The target is ThiS from Chitinophaga, a small sulfur-carrier protein of thiamine biosynthesis.

Target sequence: MNITINHQIEEVAENACLHDVVQERLGEKLHGIAVAVNHVVIPRERYATHALQANDNILIIKATQGG

The site spans strand residues such as Ala34, Ile61 and Lys62, loops around His7 and His39, helical Arg44, and the tail ending at Gly67. The binder is an antibody Fv.

Starting sequences: VH: QVQLQESGPGLVKPSETLSLTCTVSGGSILIGFNAWGWIRQPPGKGLEWIGSILIGVGTYYNPSLKSRVTISVDTSKNQFSLKMNSMTAADTAVYYCARMELIFEDEYTIDDIGPVAYWGQGTLVTVSS VL: QSALTQPPSVSGAPGQRVAISCTGSSANVGSGYDVHWYQQLPRTAPKLLIYGSSSRASGVPDRFSGSQSGTSASLVITGLQPEDEADYFCQSFDDDLKGWVFGTGTKVTVL

Structure prediction before any mutation:
């Protein structure tokens, strides 16, 4: 099925969850990352249970708060 | 449109923990990328930022208060909360919950937490000695 | 000493111009951090007035303007109105304190 990640169309498995997509794109580098699906922020603890639908719009953003 | 309302005790004994809750109405705290936080004002004095939470990202605290402050979110109740341990008379203040706008470096990168766009009504917390 | 210093008070007659300085340092305004301004009417919560140093928040009249230069920022009110009598606070980020800081506040009195 097709979804959109940061305005780029991506093909993913029909049963993909949000965790699968985030893991593939970012690996373990989740510090400072927020994710929204269709403009709704999905907390990190819900990534594994959030089933994706065709044409979902995923926004992945990073906070660069420096030290 | 979006409205914020503080709730919690108006009186706290010295050394005890302050617990405040902010209820958000007119919109979900999960819609869009925003920061939510707490600011206080001692009577007749200036404003002090306590801390902010960027849901999904992390929590940011005033370093002078960090050792005794916790901010948390209850998404099912559309609320966020402040706990502040070891209260003293110096902590007597009006406490505001707030929504801060984000400053983006680019479309996918948050540069900083920006201005306080929405303020709650404020709640006076007195620490009696 | 506060990281952002403002005059304690300024005053003007209706129709006049007043300016409120926000004096910072190289650790805050001088590092290019934005300056935001808030108006606090008596017994009310603060309200965002100016953000990004010079942009007016929604519903704010164009008689309010902000600017930033060097290590300082300024809020100017032209055509001063009785309802402008309030406390005004600037805000920025400070690299040394590692946090958001507010100015010392300025009471504007309309004569």
């Amino acid at each position: 099925m097709n979804i959109t990640i940061n305005h780029q169309i991506e093909e993913v498995a029909e049963n993909a969850c949000l965790h699968d997509v985030v893991q593939e794109r970012l690996g373990e580098k989740l510090h400072g990352i927020a994710v929204a699906v269709n403009h709704v922020v999905i907390p990190r603890e819900r990534y594994a249970t959030h089933a994706l639908q065709a044409n979902d719009n995923i926004l992945i953003i990073k906070a660069t708060q420096g030290g | 449109q979006v409205q914020l309302q503080e709730s919690g005790p108006g009186l706290v004994k010295p050394s005890e923990t302050l617990s405040l809750t902010c209820t958000v109405s007119g919109g979900s705290i999960l819609i869009g990328f925003n920061a939510w936080g707490w600011i206080r004002q001692p009577p007749g004095k200036g404003l002090e930022w306590i801390g902010s939470i960027l849901i999904g990202v992390g929590t940011y605290y005033n370093p002078s208060l960090k050792s005794r402050v916790t901010i948390s979110v209850d998404t099912s109740k559309n609320q966020f909360s402040l706990k502040m341990n070891s209260m003293t008379a110096a902590d007597t203040a009006v406490y505001y919950c707030a929504r801060m706008e984000l400053i983006f470096e680019d479309e996918y990168t948050i540069d900083d937490i920006g201005p306080v766009a929405y303020w709650g009504q404020g709640t006076l917390v007195t620490v009696s000695s | 000493q506060s990281a952002l210093t403002q005059p304690p008070s300024v005053s003007g007659a209706p129709g006049q111009r007043v300016a409120i300085s926000c004096t910072g340092s190289s650790a805050n305004v001088g590092s290019g951090y934005d300056v935001h301004w808030y108006q606090q009417l008596p017994r009310t919560a603060p309200k965002l007035l100016i953000y990004g140093s010079s942009s007016r928040a929604s519903g704010v009249p164009d008689r309010f303007s902000g600017s930033q230069s060097g290590t300082s920022a300024s809020l100017v009110i032209t055509g001063l109105q009785p309802e402008d009598e309030a406390d005004y606070f600037c805000q920025s980020f400070d690299d040394d304190l590692k946090g958001w800081v507010f100015g010392t506040g300025t009471k504007v009195t309309v004569l």

Numbering is sequential along each chain. Binder residues carry VH or VL, and all others belong to the target. Every structure and effect here comes from computation, with no experiment to confirm it. Each step is compared with the parent sequence, the best design up to that point.

## Step 1: VH 31, 107 and 110

What happens with VH Ile31Thr in CDR-H1, plus VH Glu107Lys and VH Ile110Pro in CDR-H3?

Prediction: The variant is predicted to bind far worse, and the parent stays. No reliable bound arrangement emerges. In the parent, VH Ile31 only grazes the target, VH Glu107 hydrogen-bonds to His7, and VH Ile110 rests on Ile61 and Ala63 while pairing backbones with Lys62 and Thr64. Proline lacks the amide hydrogen such pairing uses, making it a plausible but unproven culprit.

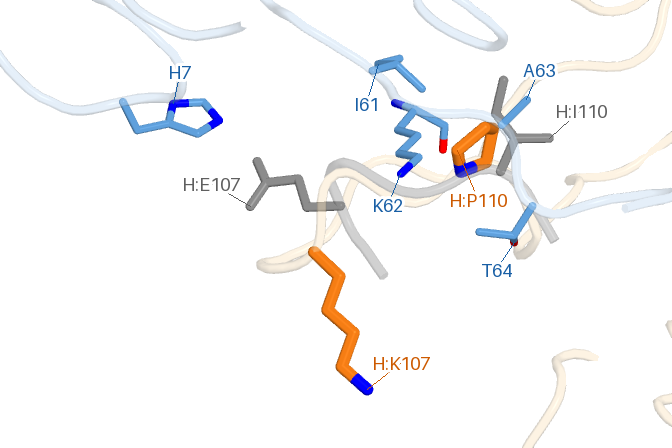
VH Ile110Pro and VH Glu107Lys near His7 and Ile61 through Thr64, with old side chains gray, new ones orange and target residues blue. Only one of the repeated predictions is pictured each time, with dashes for its possible hydrogen bonds; only those that persist from model to model count as bonds in the text.

## Step 2: VH 57 and 109

How do VH Val57Trp in CDR-H2 and VH Thr109Asp in CDR-H3 fare?

Prediction: They are predicted to destabilize the complex and are dropped. The valine lies against Gly32 and Ala34. Tryptophan reaches further, to Ile33, Ile61 and Ala63, and hydrogen-bonds to the Gly32 backbone, while VH 109 remains marginal. However, VH Phe33 loses Leu59 and VH Gly56 loses its bond to Arg44, so the bulky ring may displace its neighbors.

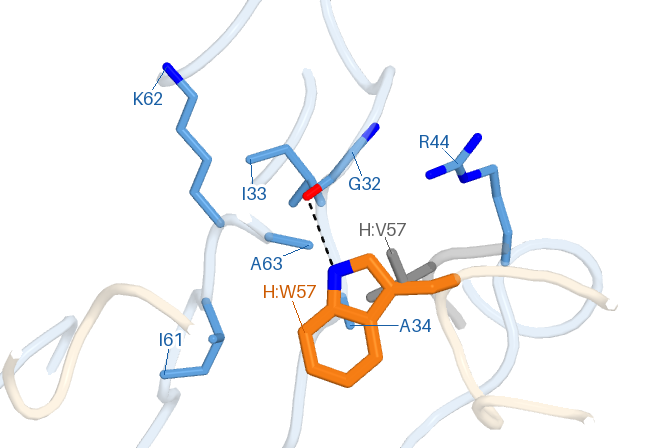
VH Val57Trp with Gly32, Ile33, Ala34, Ile61 and Ala63.

## Step 3: VH 33

What does VH Phe33Ser do in CDR-H1?

Prediction: Predicted binding is greatly reduced, so phenylalanine stays. Its ring covers a hydrophobic patch of Ala34, Val35, Ala36, Val41, Leu59 and Ile61. With small, polar serine, no dependable complex is modelled, suggesting that the ring is an anchor.

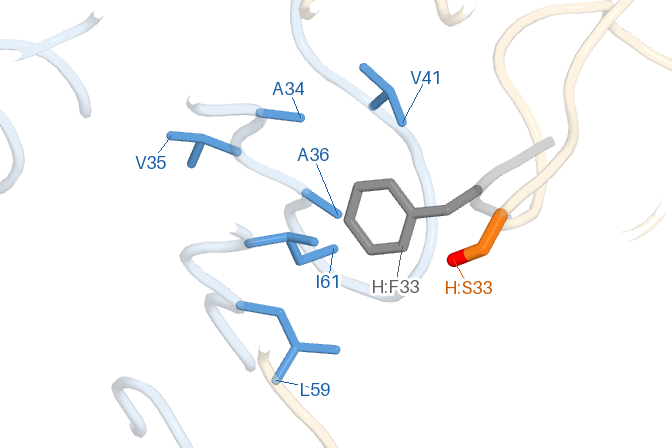
VH Phe33Ser with Ala34, Val35, Ala36, Val41, Leu59 and Ile61.

## Step 4: VH 112

What follows from VH Asp112Arg, a charge reversal in CDR-H3?

Prediction: This variant is predicted to bind better and becomes the parent. Neither side chain holds a lasting contact with the target, so contacts do not explain the gain. Longer-range electrostatics or loop shape could be responsible.

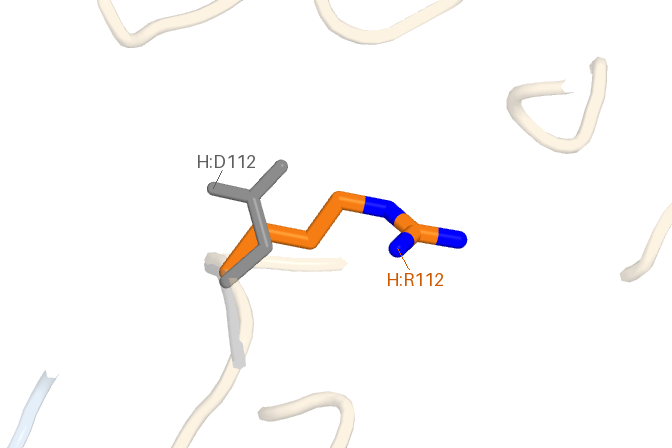
VH Asp112Arg, with no target residue close enough to draw.

## Step 5: VH 31, 56 and 111

What is the effect of VH Ile31Arg, VH Gly56Gln and VH Asp111Glu, spread across the heavy-chain CDRs?

Prediction: Predicted binding is improved, and all three carry forward. VH Gly56 offers Arg44 only a backbone hydrogen bond. Glutamine keeps it, bonds to both the side chain and backbone of Arg44, and nestles against Ala34 and Pro43. Its amide suits this role because it both donates and accepts hydrogen bonds. VH 31 and VH 111 remain peripheral, and framework VH Thr75 loses its bond to Arg46. Glutamine is the likeliest contributor, though it is never tested alone.

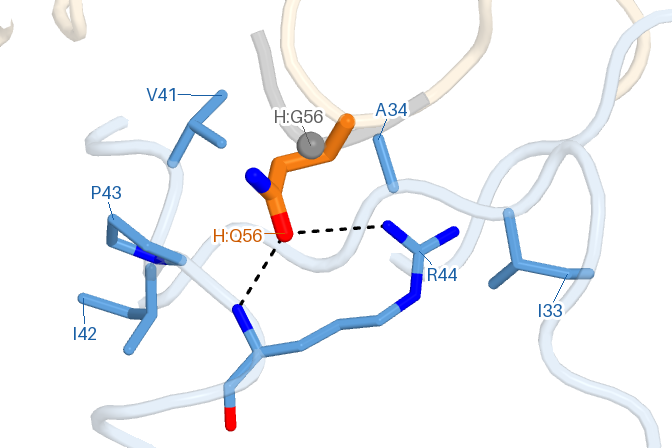
VH Gly56Gln with Ala34, Pro43 and Arg44.

## Step 6: VH 112

What if VH Arg112Asp restores the original residue?

Prediction: The reversal is predicted to bind worse, and arginine is retained. In this parent, arginine just brushes Gly67, whereas aspartate makes no persistent contact. The result agrees with step 4, though so faint a touch hardly explains it.

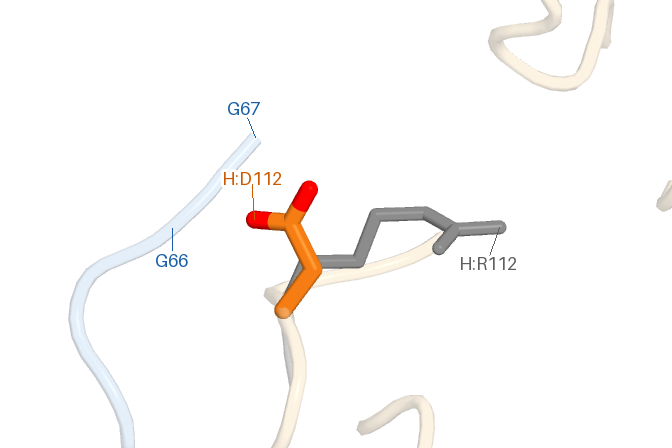
VH Arg112Asp near Gly66 and Gly67.

## Step 7: VH 108

How does the complex respond to VH Tyr108Asn in CDR-H3?

Prediction: The change is predicted to destabilize it and is discarded. Tyrosine lies against Asn6 and His7 and hydrogen-bonds to the Asn6 backbone. Asparagine still touches Asn6 and pairs backbones with Lys62, but loses His7 and the bond to Asn6, probably because it is too short.

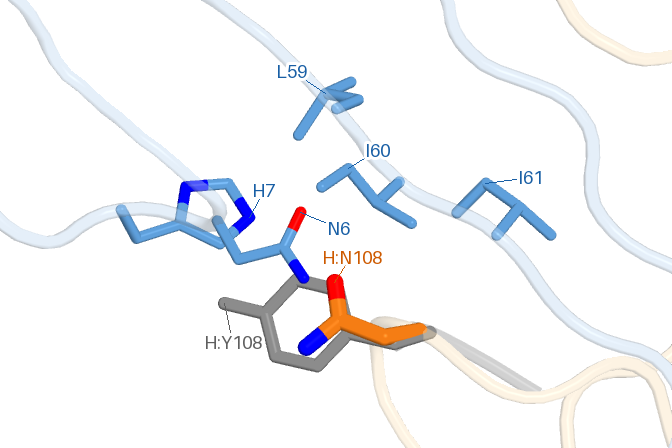
VH Tyr108Asn with Asn6, His7 and Leu59 through Ile61.

## Step 8: VH 112 and VL 33

What comes of VH Arg112Lys together with VL Tyr33Phe in CDR-L1?

Prediction: Predicted binding is essentially unchanged, and the parent stands. VL 33 has no regular target contact in either form. Lysine gives up the faint touch on Gly67 but keeps the positive charge, which may matter more than the exact side chain.

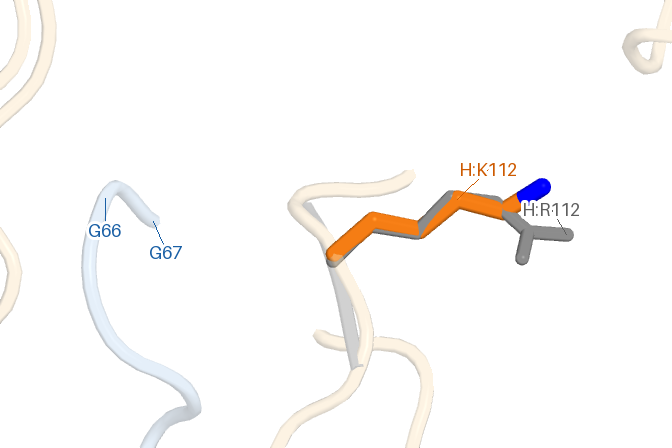
VH Arg112Lys near Gly66 and Gly67.

## Step 9: VH 57 and 108

Where does pairing VH Val57Leu with VH Tyr108Ser lead?

Prediction: The pair is predicted to bind worse and is set aside. Leucine keeps Ala34 but trades Gly32 for Ile33 and Lys62. Serine retains only the backbone pairing with Lys62. Losing Asn6 and His7 could account for the decline, though leucine may contribute.

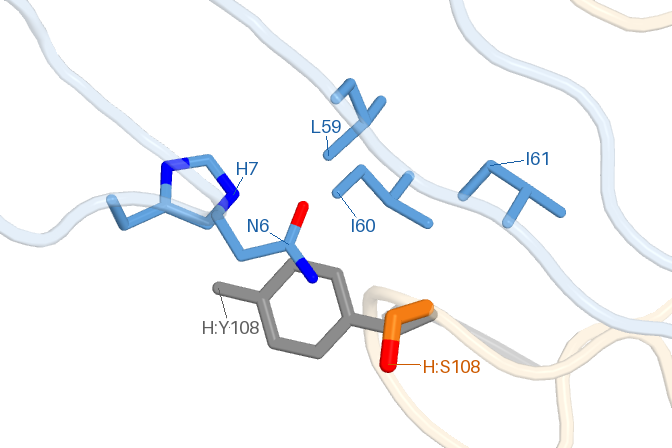
VH Tyr108Ser with Asn6, His7 and Leu59 through Ile61.

## Step 10: VH 60

What does VH Tyr60Glu do in CDR-H2?

Prediction: Predicted binding stays about level, and the change is not adopted. Tyrosine rests on Gly66 and Gly67, while glutamate leaves the tail, and VH Ile110 also loses Ala63. These contacts apparently add little, perhaps because a glycine tail is flexible.

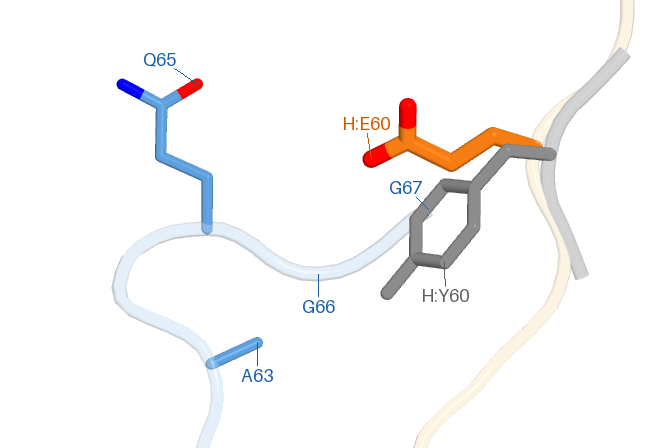
VH Tyr60Glu with Ala63, Gln65, Gly66 and Gly67.

## Step 11: VH 108, VH 112 and VL 98

How do VH Tyr108Phe, VH Arg112Tyr and the CDR-L3 change VL Lys98Ile fare together?

Prediction: Predicted binding is reduced, leaving the parent in place. Phenylalanine keeps the packing on Asn6 and His7 and adds Ile61, but without a hydroxyl it loses the bond to the Asn6 backbone. The other changes remove positive charges near the tail, where contact is minimal. Either loss could matter.

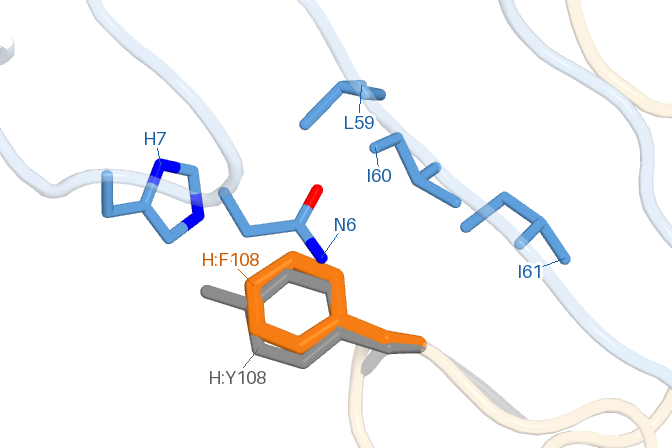
VH Tyr108Phe with Asn6, His7 and Ile61.

## Step 12: VH 57 and VL 100

What happens with VH Val57Ser and, in CDR-L3, VL Trp100His?

Prediction: This combination is predicted to destabilize the complex and is not kept. Serine replaces the packing on Gly32 and Ala34 with a hydrogen bond to the Gly32 backbone, and neighboring VH Gln56 loses Ala34 and its side-chain bond to Arg44. Histidine, unlike tryptophan, touches and bonds to Gly67. New tail contacts seem not to offset the loosening of CDR-H2.

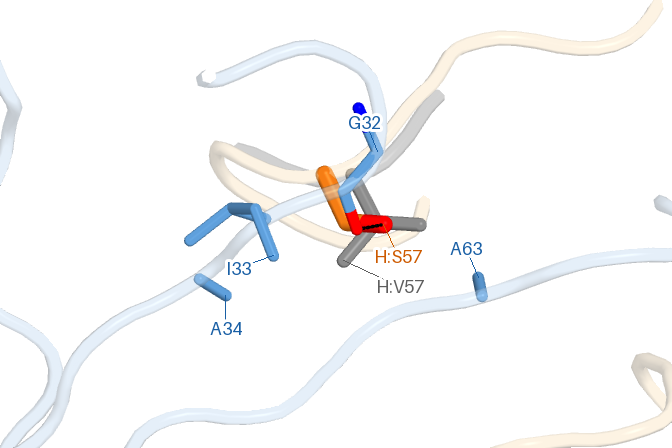
VH Val57Ser with Gly32, Ile33 and Ala34.

## Step 13: VH 111

What is the effect of VH Glu111Asp alone?

Prediction: The variant is predicted to bind about as well, and glutamate remains. Both acids skim Thr64, and only the longer one grazes Gly66. This suggests that VH Asp111Glu contributed little in step 5.

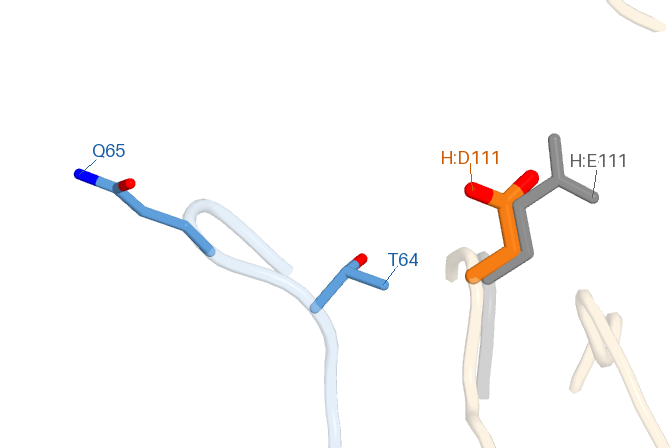
VH Glu111Asp near Thr64 and Gln65.

## Step 14: VH 60, 108 and 111

What results from VH Tyr60Asn, VH Tyr108Ile and VH Glu111Thr?

Prediction: The trio is predicted to bind worse, so the parent continues. Asparagine withdraws from most of the tail, and threonine only skims Thr64. Isoleucine touches Asn6 and Ile61 but loses His7 and the bond to Asn6. Since VH 60 and VH 111 tolerate other changes, VH 108 is the likeliest cause.

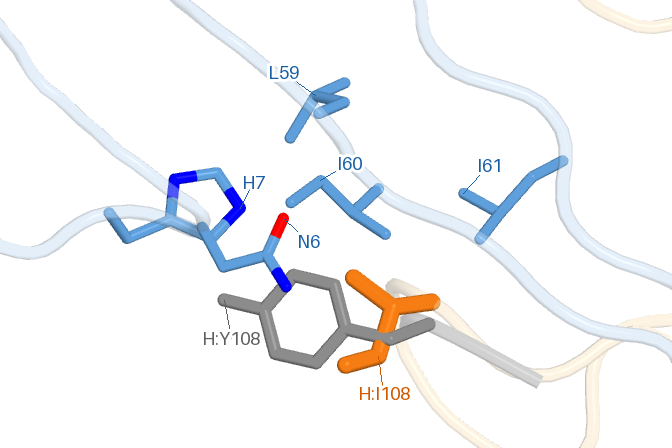
VH Tyr108Ile with Asn6, His7 and Ile61.

## Step 15: VH 108, 110 and 111

How does CDR-H3 respond to VH Tyr108His, VH Ile110Thr and VH Glu111Leu?

Prediction: Predicted binding falls sharply, and the changes are rejected. The binder shifts, histidine loses hold of the target, and threonine only grazes Lys62. VH Leu111 takes over the role of VH Ile110, lying on Ile61 and Ala63 and pairing with Lys62 and Thr64. The loop appears to slip by one residue, perhaps to keep a hydrophobic side chain on that surface.

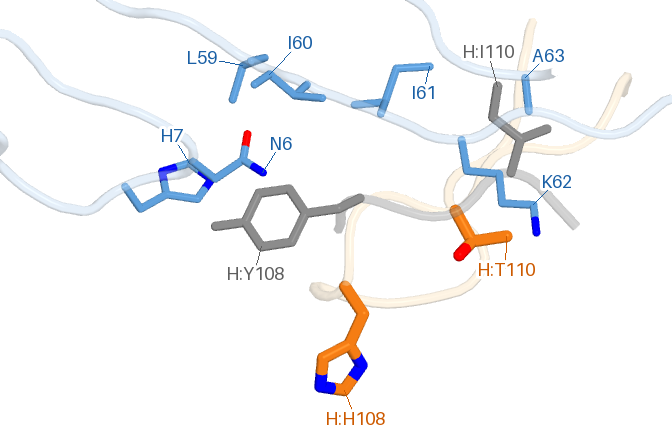
VH Tyr108His and VH Ile110Thr with Asn6, His7 and Ile61 through Ala63.

## Step 16: VH 31 and VL 100

What comes of VH Arg31Tyr with VL Trp100Ile?

Prediction: The pair is predicted to stabilize the complex and is kept. Arginine only brushes Asn38, His39 and Val40, whereas tyrosine settles against His39, whose ring suits an aromatic partner. VL 100 has no sustained target contact before or after. The new packing is the visible explanation, but an indirect VL effect remains possible.

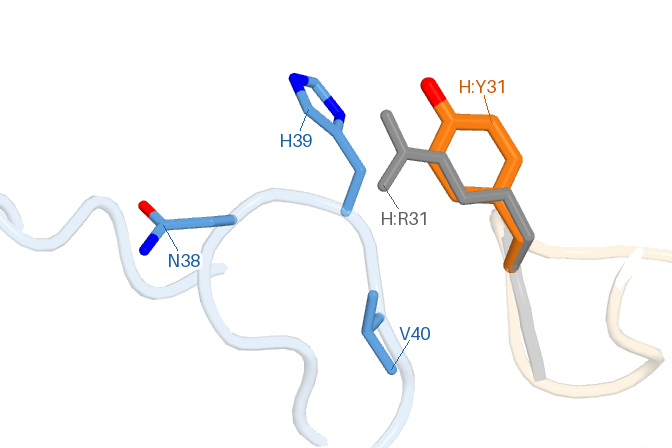
VH Arg31Tyr with Asn38, His39 and Val40.

## The resulting design

Step 16 gives the best design overall, predicted to bind far better than the start. It carries VH Ile31Tyr, VH Gly56Gln, VH Asp112Arg and VL Trp100Ile, along with VH Asp111Glu.

Final sequences: VH: QVQLQESGPGLVKPSETLSLTCTVSGGSILYGFNAWGWIRQPPGKGLEWIGSILIQVGTYYNPSLKSRVTISVDTSKNQFSLKMNSMTAADTAVYYCARMELIFEDEYTIERIGPVAYWGQGTLVTVSS VL: QSALTQPPSVSGAPGQRVAISCTGSSANVGSGYDVHWYQQLPRTAPKLLIYGSSSRASGVPDRFSGSQSGTSASLVITGLQPEDEADYFCQSFDDDLKGIVFGTGTKVTVL

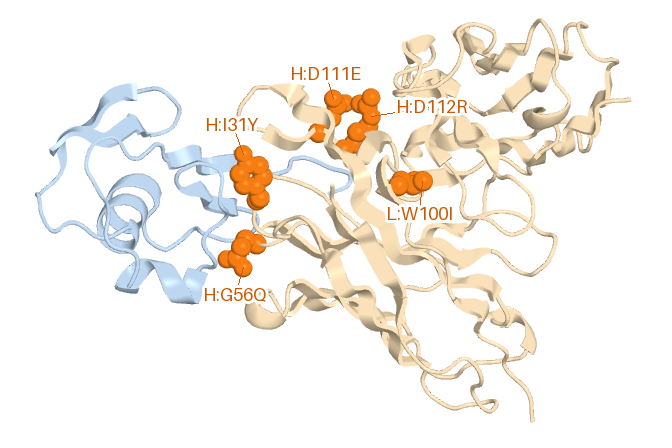
The final complex, with the target pale blue, the binder pale orange and side chains that differ from the start as orange spheres.

## What this target wants

The predictions favor a heavy-chain interface built on hydrophobic packing and backbone pairing. VH Phe33 supplies a large nonpolar ring for the patch around Ala34, Val41 and Ile61. VH Ile110 covers Ile61 and Ala63 while pairing with Lys62 and Thr64, and VH Tyr108 offers both a ring and a hydroxyl to the Asn6 loop.

Around that core, they favor a positive residue at VH 112. With less certainty, because these were changed only in combinations, they favor glutamine at VH 56 for Arg44, compact valine at VH 57, and tyrosine at VH 31 for His39. VH 60 and VH 111 appear more forgiving.

The predictions argue against a small polar residue at VH 33, replacing VH Tyr108, or aspartate at VH 112. Proline or threonine at VH 110 also looks risky, as does trading contacts around Ala34 and Arg44 for contacts with the tail.